Mutations in a nanobody designed against a Planktothricoides HPt domain-containing protein

The starting design is a 119-residue nanobody (VHH) that sits on a mostly helical surface of an HPt domain-containing protein from Planktothricoides, using all three CDRs and part of its framework. All structures and changes in binding described here are computed, and none is measured.

Target sequence: MINPHRWAEISGGDKAFEIKLLAIYLEQTEGYLADLKKGLINYYAVLVAKLAHQIKGASANVGIEDIAEIARSLQANAKSHHIKVADGLIGELNQLNSLLQQLKNYVADLKLRNGSSAEYREHLGKISRWQTT

Starting design: QVQLVESGGGLVQAGGSLRLSCAASGSIFRIYAYGWYRQAPGKQRELVAAIWSDDDKNYADSVKGRFTISRDNAKNTVYLQMNSLKPGDTAVYYCNLFPDSDGVLRFYWGQGTQVTVSS

Modelled complex:
Amino acid sequence: MINPHRWAEISGGDKAFEIKLLAIYLEQTEGYLADLKKGLINYYAVLVAKLAHQIKGASANVGIEDIAEIARSLQANAKSHHIKVADGLIGELNQLNSLLQQLKNYVADLKLRNGSSAEYREHLGKISRWQTT
Amino acid sequence: QVQLVESGGGLVQAGGSLRLSCAASGSIFRIYAYGWYRQAPGKQRELVAAIWSDDDKNYADSVKGRFTISRDNAKNTVYLQMNSLKPGDTAVYYCNLFPDSDGVLRFYWGQGTQVTVSS
């Protein structure tokens, strides 16, 4: 899910910084995903590939590796197939949507607990456990 | 696509002050945050201060009350006012920018400016 080394490089472990970064990432990536879904429904493979590339890039830059890998696969599949025969594209879209919802729930929980550094360190442990599933 | 120009570093006595500046130029669509980071020899780079587009600020515990981050949105410039400097503040200070460029969230880094605090 979140790469702890990349995250430490970006945020220095500051929980308020991480909450704000994740909120910006979620808002932008949800927008890309909504447009990607429209491209898939309308059989516009070029748009799907472009939006998957944007999701991949943003996710990799902030260290959300699971979403970046699915977006990479989605981009490659959209480039190499007629979009209307790609049942795997719909499956990958559903996986992206599920992971985004999990991340939204995590950020909401982190905001509720943002009164203690000890609680923040516990949340980092939850991210690591999340990454093992 | 984005260029960062840092200034204001130098040598200063303990207890003194410095003001760092960093101007961003190039293909800037949207700026979400500016940051100042520092790296001392043999240590990991650490976040010193950040300022967000909604004017929220973050400070490392080691600099709270001594350092102030600010920005001038018209000039795409971020500042770090460093007061009551200590020898432990000696480091290369890096400006960082979190922009939306080409619809891809990116972090851009400056080349750094040396701050040296003598006892």
């Amino acid at each position: 899910m979140i790469n702890p080394h990349r995250w430490a490089e970006i945020s220095g472990g500051d929980k308020a910084f991480e909450i704000k970064l994740l909120a910006i990432y979620l808002e932008q990536t949800e927008g890309y995903l909504a447009d990607l879904k429209k491209g898939l429904i309308n059989y516009y493979a070029v748009l799907v590939a472009k939006l998957a590339h944007q999701i991949k890039g943003a996710s990799a830059n902030v260290g959300i590796e699971d979403i970046a890998e699915i977006a990479r696969s989605l981009q490659a599949n959209a480039k190499s197939h007629h979009i209307k025969v790609a049942d795997g594209l719909i499956g990958e879209l559903n996986q992206l949507n599920s992971l985004l919802q999990q991340l939204k729930n995590y950020v909401a929980d982190l905001k509720l607990r943002n009164g203690s550094s000890a609680e923040y360190r516990e949340h980092l442990g939850k991210i690591s456990r999340w990454q093992t599933t | 696509q984005v260029q960062l120009v840092e200034s204001g570093g130098g040598l200063v006595q303990a207890g003194g002050s410095l003001r760092l500046s960093c101007a961003a130029s190039g293909s800037i669509f949207r700026i979400y945050a500016y940051g100042w980071y520092r790296q001392a020899p043999g240590k990991q780079r650490e976040l010193v201060a950040a300022i967000w587009s909604d004017d929220d600020k973050n400070y490392a515990d080691s600099v709270k009350g001594r350092f102030t981050i600010s920005r001038d949105n018209a000039k795409n410039t971020v500042y770090l006012q460093m007061n009551s400097l200590k020898p432990g503040d000696t480091a290369v200070y890096y400006c960082n920018l979190f922009p939306d460029s080409d619809g891809v969230l990116r972090f851009y880094w400056g080349q750094g400016t040396q701050v040296t605090v003598s006892s």

Numbering is sequential along each chain and follows no antibody scheme. Binder L47, A50 and W52 gather around target F17, while binder Y32, W52, F98, L105 and F107 cover a nonpolar patch that includes target I10, L21 and I24. Binder Y37 also lies against target I10 and hydrogen-bonds to its backbone. Salt bridges join binder R45 to target E9, and binder D54 and D56 to target K20. Each mutant is made from, and compared with, the best binder so far, called the working design.

N58W replaces a CDR2 asparagine that rests against target D14 and F17. The predicted effect is negative. The mutant has no reliable modelled pose, so its contacts are unknown, but an indole may be too bulky for a site that holds a small amide.

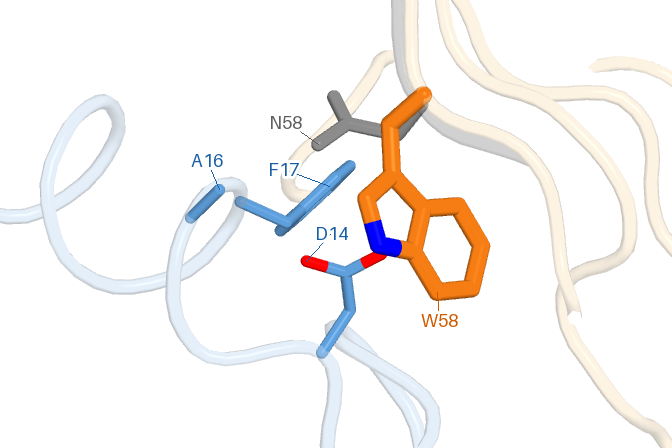
N58W superimposed on the starting pose near target D14, A16 and F17, with the old side chain in gray, the new one in orange and target residues in blue. Each close-up shows one of several predicted models, with close polar atoms joined by dashes; the text follows the consensus of the predictions, so the two can differ.

D102L changes a CDR3 aspartate whose backbone hydrogen-bonds to target Q54. Predicted affinity is lower, and the placement of the binder becomes uncertain. Leucine has the same backbone groups, so any cost is probably indirect, perhaps through a change in the shape of the loop.

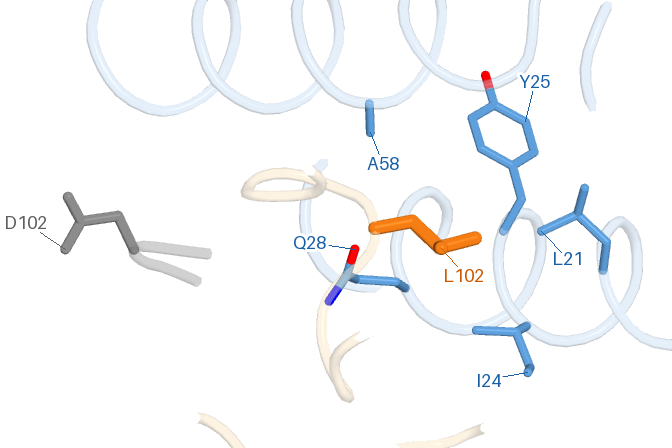
D102L superimposed on the starting pose, with target L21, I24, Y25, Q28 and A58.

F107L exchanges the CDR3 ring that lies on target I10 and L21 for a smaller aliphatic side chain. This mutant underperforms in silico and yields no dependable complex. Leucine keeps the nonpolar character, which suggests that the reach or flat shape of phenylalanine matters too.

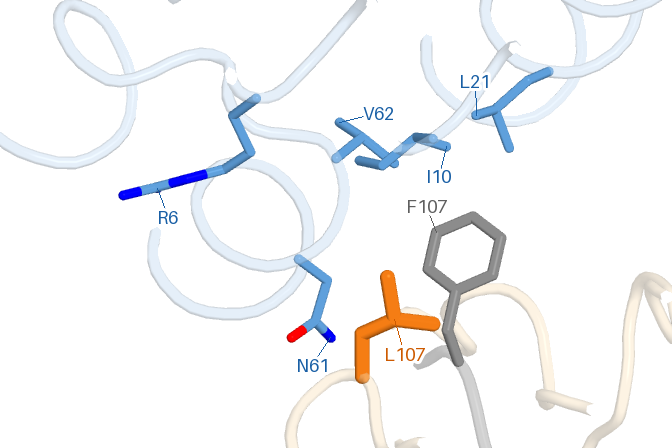
F107L beside target R6, I10, L21, N61 and V62.

L105Y alters a CDR3 leucine that touches target I24, Y25, Q28 and A58 and makes a backbone hydrogen bond to target N61. The mutation lowers predicted affinity. No trustworthy pose emerges, though a long, rigid phenol plausibly fits poorly among so many neighbours.

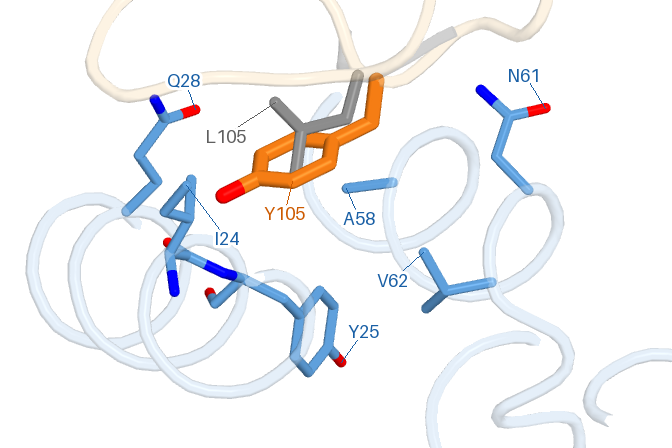
L105Y among target I24, Y25, Q28, A58, N61 and V62.

F107I puts a β-branched residue in place of the phenylalanine on target I10 and L21. Its predicted effect is negative, and the binding mode is unresolved. As with leucine, a shorter aliphatic group may be unable to span both target residues.

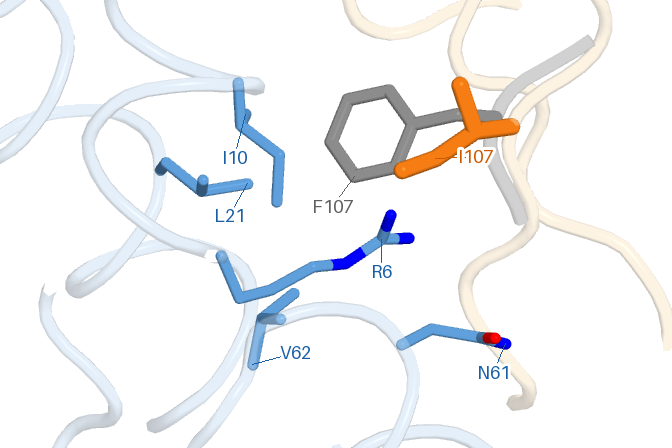
F107I superimposed on the starting pose, with target R6, I10, L21, N61 and V62.

D54E lengthens one of the CDR2 aspartates paired with target K20. Predicted affinity falls, and the new contacts cannot be assigned with confidence. Since the charge is retained, the position of the carboxylate or the preference of the loop for aspartate may be responsible.

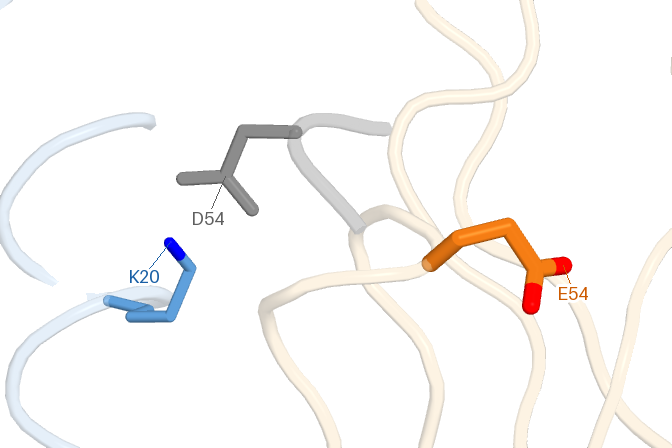
D54E superimposed on the starting pose next to target K20.

A50I enlarges a CDR2 alanine that is in contact with target F17. The mutant underperforms the starting design in silico, with no convincing pose. A methyl group already reaches the target ring, so isoleucine probably crowds it.

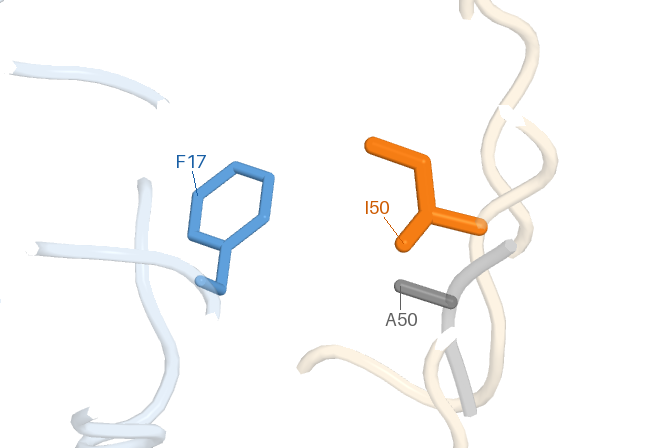
A50I beside target F17.

A33M lengthens a CDR1 alanine that has no persistent contact with the target. Predicted affinity is far higher, and this mutant becomes the working design. M33 reaches target F17, probably filling space that alanine leaves empty with a flexible, sulfur-containing chain well suited to an aromatic ring. CDR3 contacts shift as well. Binder F98 gains target V62, binder L105 loses target Y25, and the backbone hydrogen bond to target N61 passes from L105 to F107.

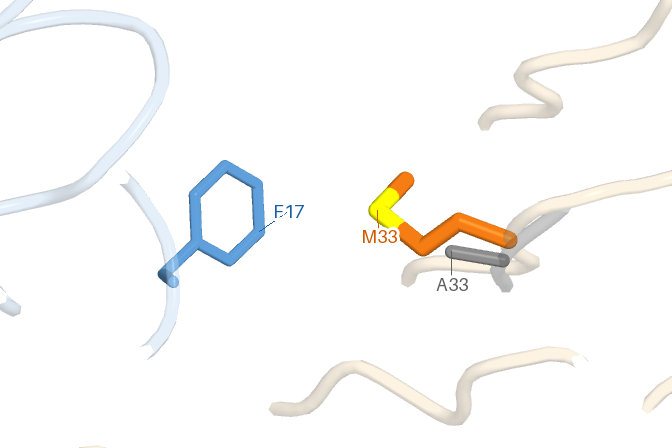
A33M beside target F17.

F107H, made on the A33M background, replaces the phenylalanine that covers target I10 and L21 and now bonds through its backbone to target N61. The predicted effect is strongly negative. H107 retains only I10, and elsewhere binder D56 stops packing against target K20, although binder L105 gains contact with target A58. A smaller, polar ring is likely a poor partner for this aliphatic patch.

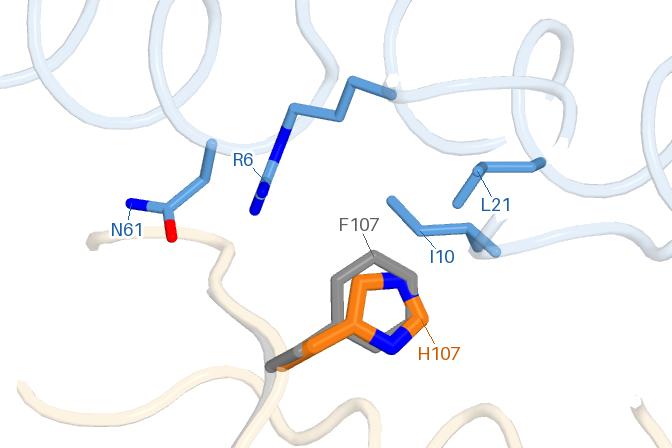
F107H with target R6, I10, L21 and N61.

R106Y changes a CDR3 arginine that leans on target N61. In silico it underperforms the working design. Tyrosine only grazes N61, binder F98 loses target V62, and the backbone bond to N61 returns from binder F107 to L105, which gains target A58. The flexible arginine may follow this surface more closely than a stiff ring can.

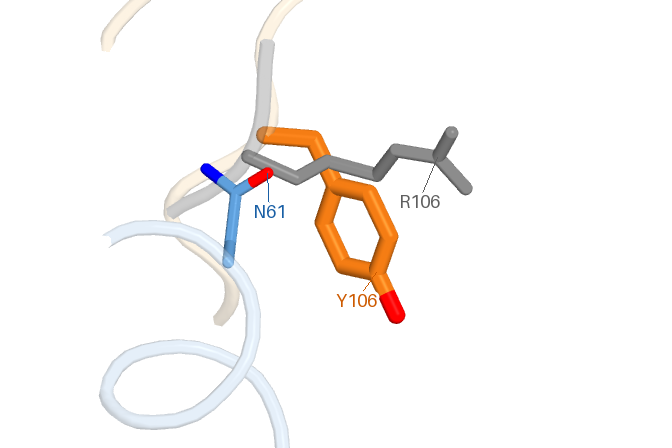
R106Y next to target N61.

M33F substitutes an aromatic ring for the methionine against target F17. Predicted affinity is much lower. F33 still meets F17, but binder D56 loses its packing with target K20. These contacts hardly account for so large a drop; possibly the broad ring strains a space into which methionine can bend.

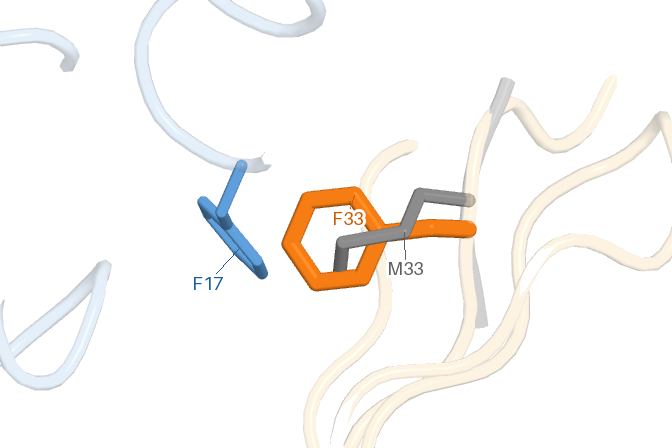
M33F beside target F17.

F107Y adds a hydroxyl to the phenylalanine that contacts target I10, L21 and, through its backbone, N61. The result is a negative predicted effect. Y107 keeps both nonpolar contacts, but the N61 bond moves to binder L105, and binder F98 loses target V62. The penalty is smaller than for histidine, consistent with a site that suits a six-membered ring but accommodates a polar tip poorly.

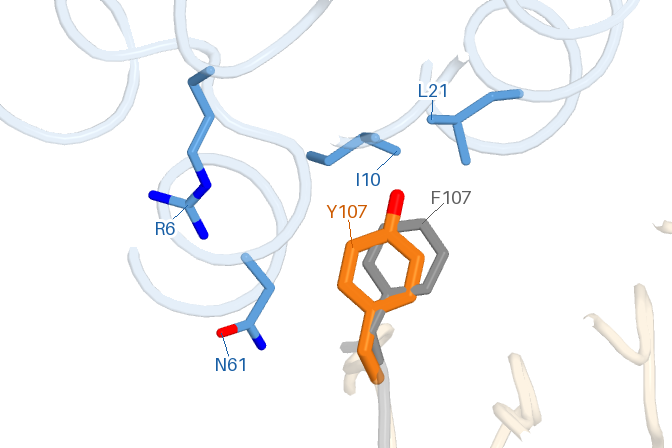
F107Y with target R6, I10, L21 and N61.

V104I adds one carbon to a CDR3 valine in marginal contact with target Q54, G57 and A58. The mutant outperforms the working design in silico, and V104I is carried forward with A33M. I104 settles against Q54 and G57. A glycine leaves the surface of a helix exposed, and the longer side chain probably covers that surface better.

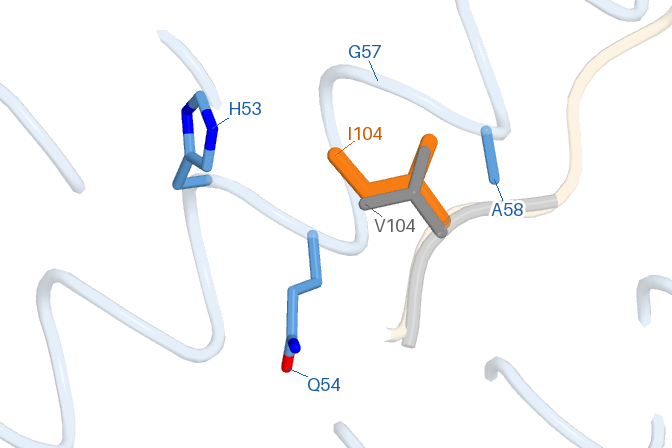
V104I facing target H53, Q54, G57 and A58.

F29N places a polar residue at a CDR1 position that makes no lasting contact with the target. Predicted affinity is essentially unchanged, and the mutation is not kept. N29 also stays clear of the target, which likely explains the indifference.

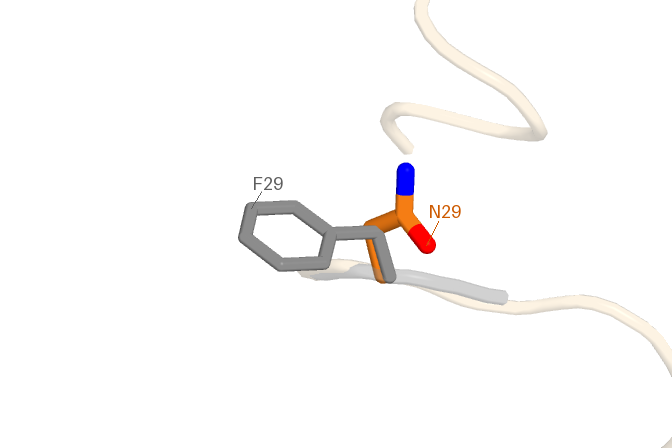
F29N, with no target residue near enough to be drawn.

P99V replaces a CDR3 proline that has no consistent partner on the target. The predicted effect is positive, and the working design becomes A33M/P99V/V104I. V99 forms no stable contact either, but neighbouring F98 gains target I24, while binder R106 loses target N61. The benefit appears indirect: removing the backbone restraint of proline may let the loop seat F98 more favorably.

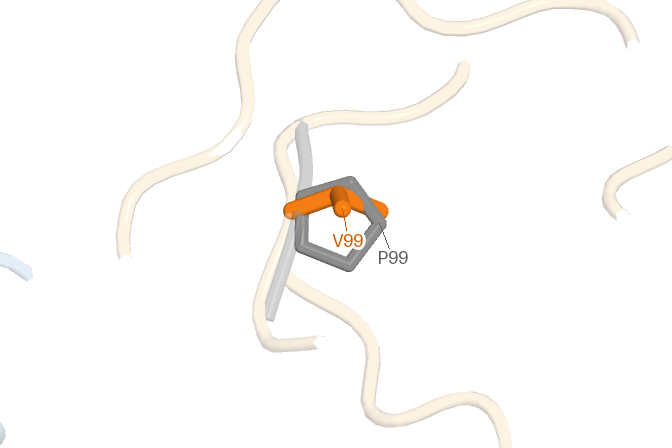
P99V, with no target residue within drawing distance.

L105W introduces an indole in place of the leucine that sits among target I24, Y25, Q28 and A58, with its backbone bonded to target N61. This mutant underperforms by a wide margin in silico. W105 keeps those contacts, adds packing with target L21, N61 and V62, and hydrogen-bonds to target Q28, as does binder Y32. However, binder F98 loses target I24 and V62, and binder Y37 loses its packing with target I10. The large ring seems to gain its contacts by displacing others, in keeping with the result for tyrosine here.

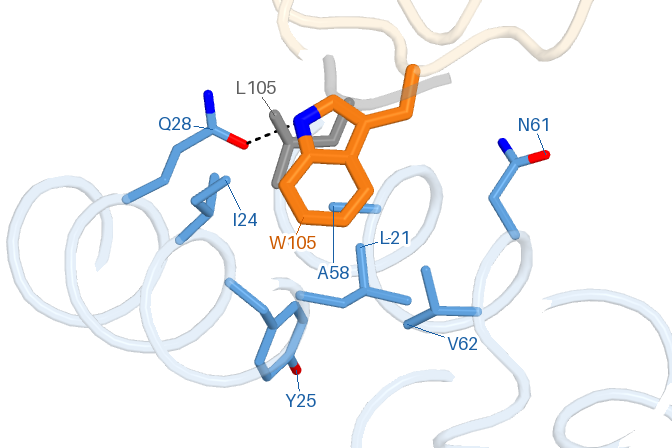
L105W among target L21, I24, Y25, Q28, A58, N61 and V62.

Y32F removes the hydroxyl from the binder's CDR1 tyrosine, which rests on target I24. The predicted effect is about neutral, and the working design keeps tyrosine. F32 makes the same contact, suggesting that the ring provides it and the hydroxyl adds little.

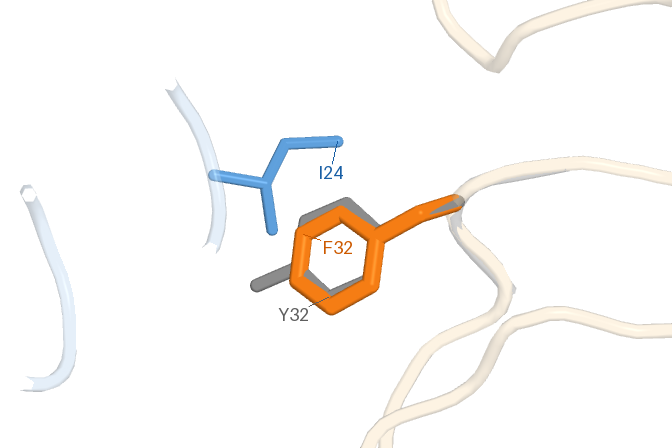
Binder Y32F beside target I24.

The best design overall is A33M/P99V/V104I, which has a confidently modelled interface and far higher predicted affinity than the starting design.

Final design: QVQLVESGGGLVQAGGSLRLSCAASGSIFRIYMYGWYRQAPGKQRELVAAIWSDDDKNYADSVKGRFTISRDNAKNTVYLQMNSLKPGDTAVYYCNLFVDSDGILRFYWGQGTQVTVSS

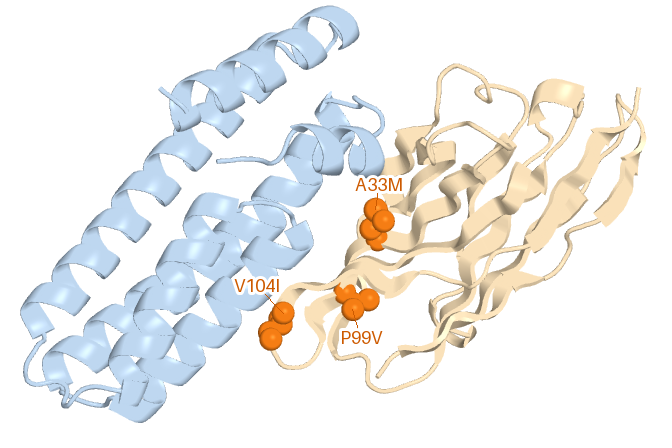
The final complex, with the target in pale blue, the binder in pale orange and the side chains that differ from the start as orange spheres.

The predictions favor a binder that covers target I10, F17, L21 and I24 with closely fitted nonpolar side chains. Around target F17, they prefer a flexible methionine at binder position 33, the largest single gain, with a small alanine at 50 and asparagine at 58. In CDR3 they prefer phenylalanine at 107 for target I10 and L21, leucine at 105 for target I24, Y25, Q28 and A58, and isoleucine at 104 for target Q54 and G57. Valine is preferred to proline at 99, apparently for its effect on the loop. Binder Y37, L47, W52 and F98 complete the modelled packing, and binder R45, D56 and D100 supply polar contacts to target E9, K20 and Q28, respectively, although none of these is tested by mutation.

The predictions disfavor aromatic rings at binder positions 33, 58, 105 and 106, added bulk at 50, and smaller or more polar residues at 107. They also favor keeping aspartate at 54 and 102, whereas the ring at 29 and the hydroxyl at 32 appear dispensable. On this surface, added size is predicted to help where a side chain falls short of the target and the replacement suits the gap, and to hurt where the existing residue already fits.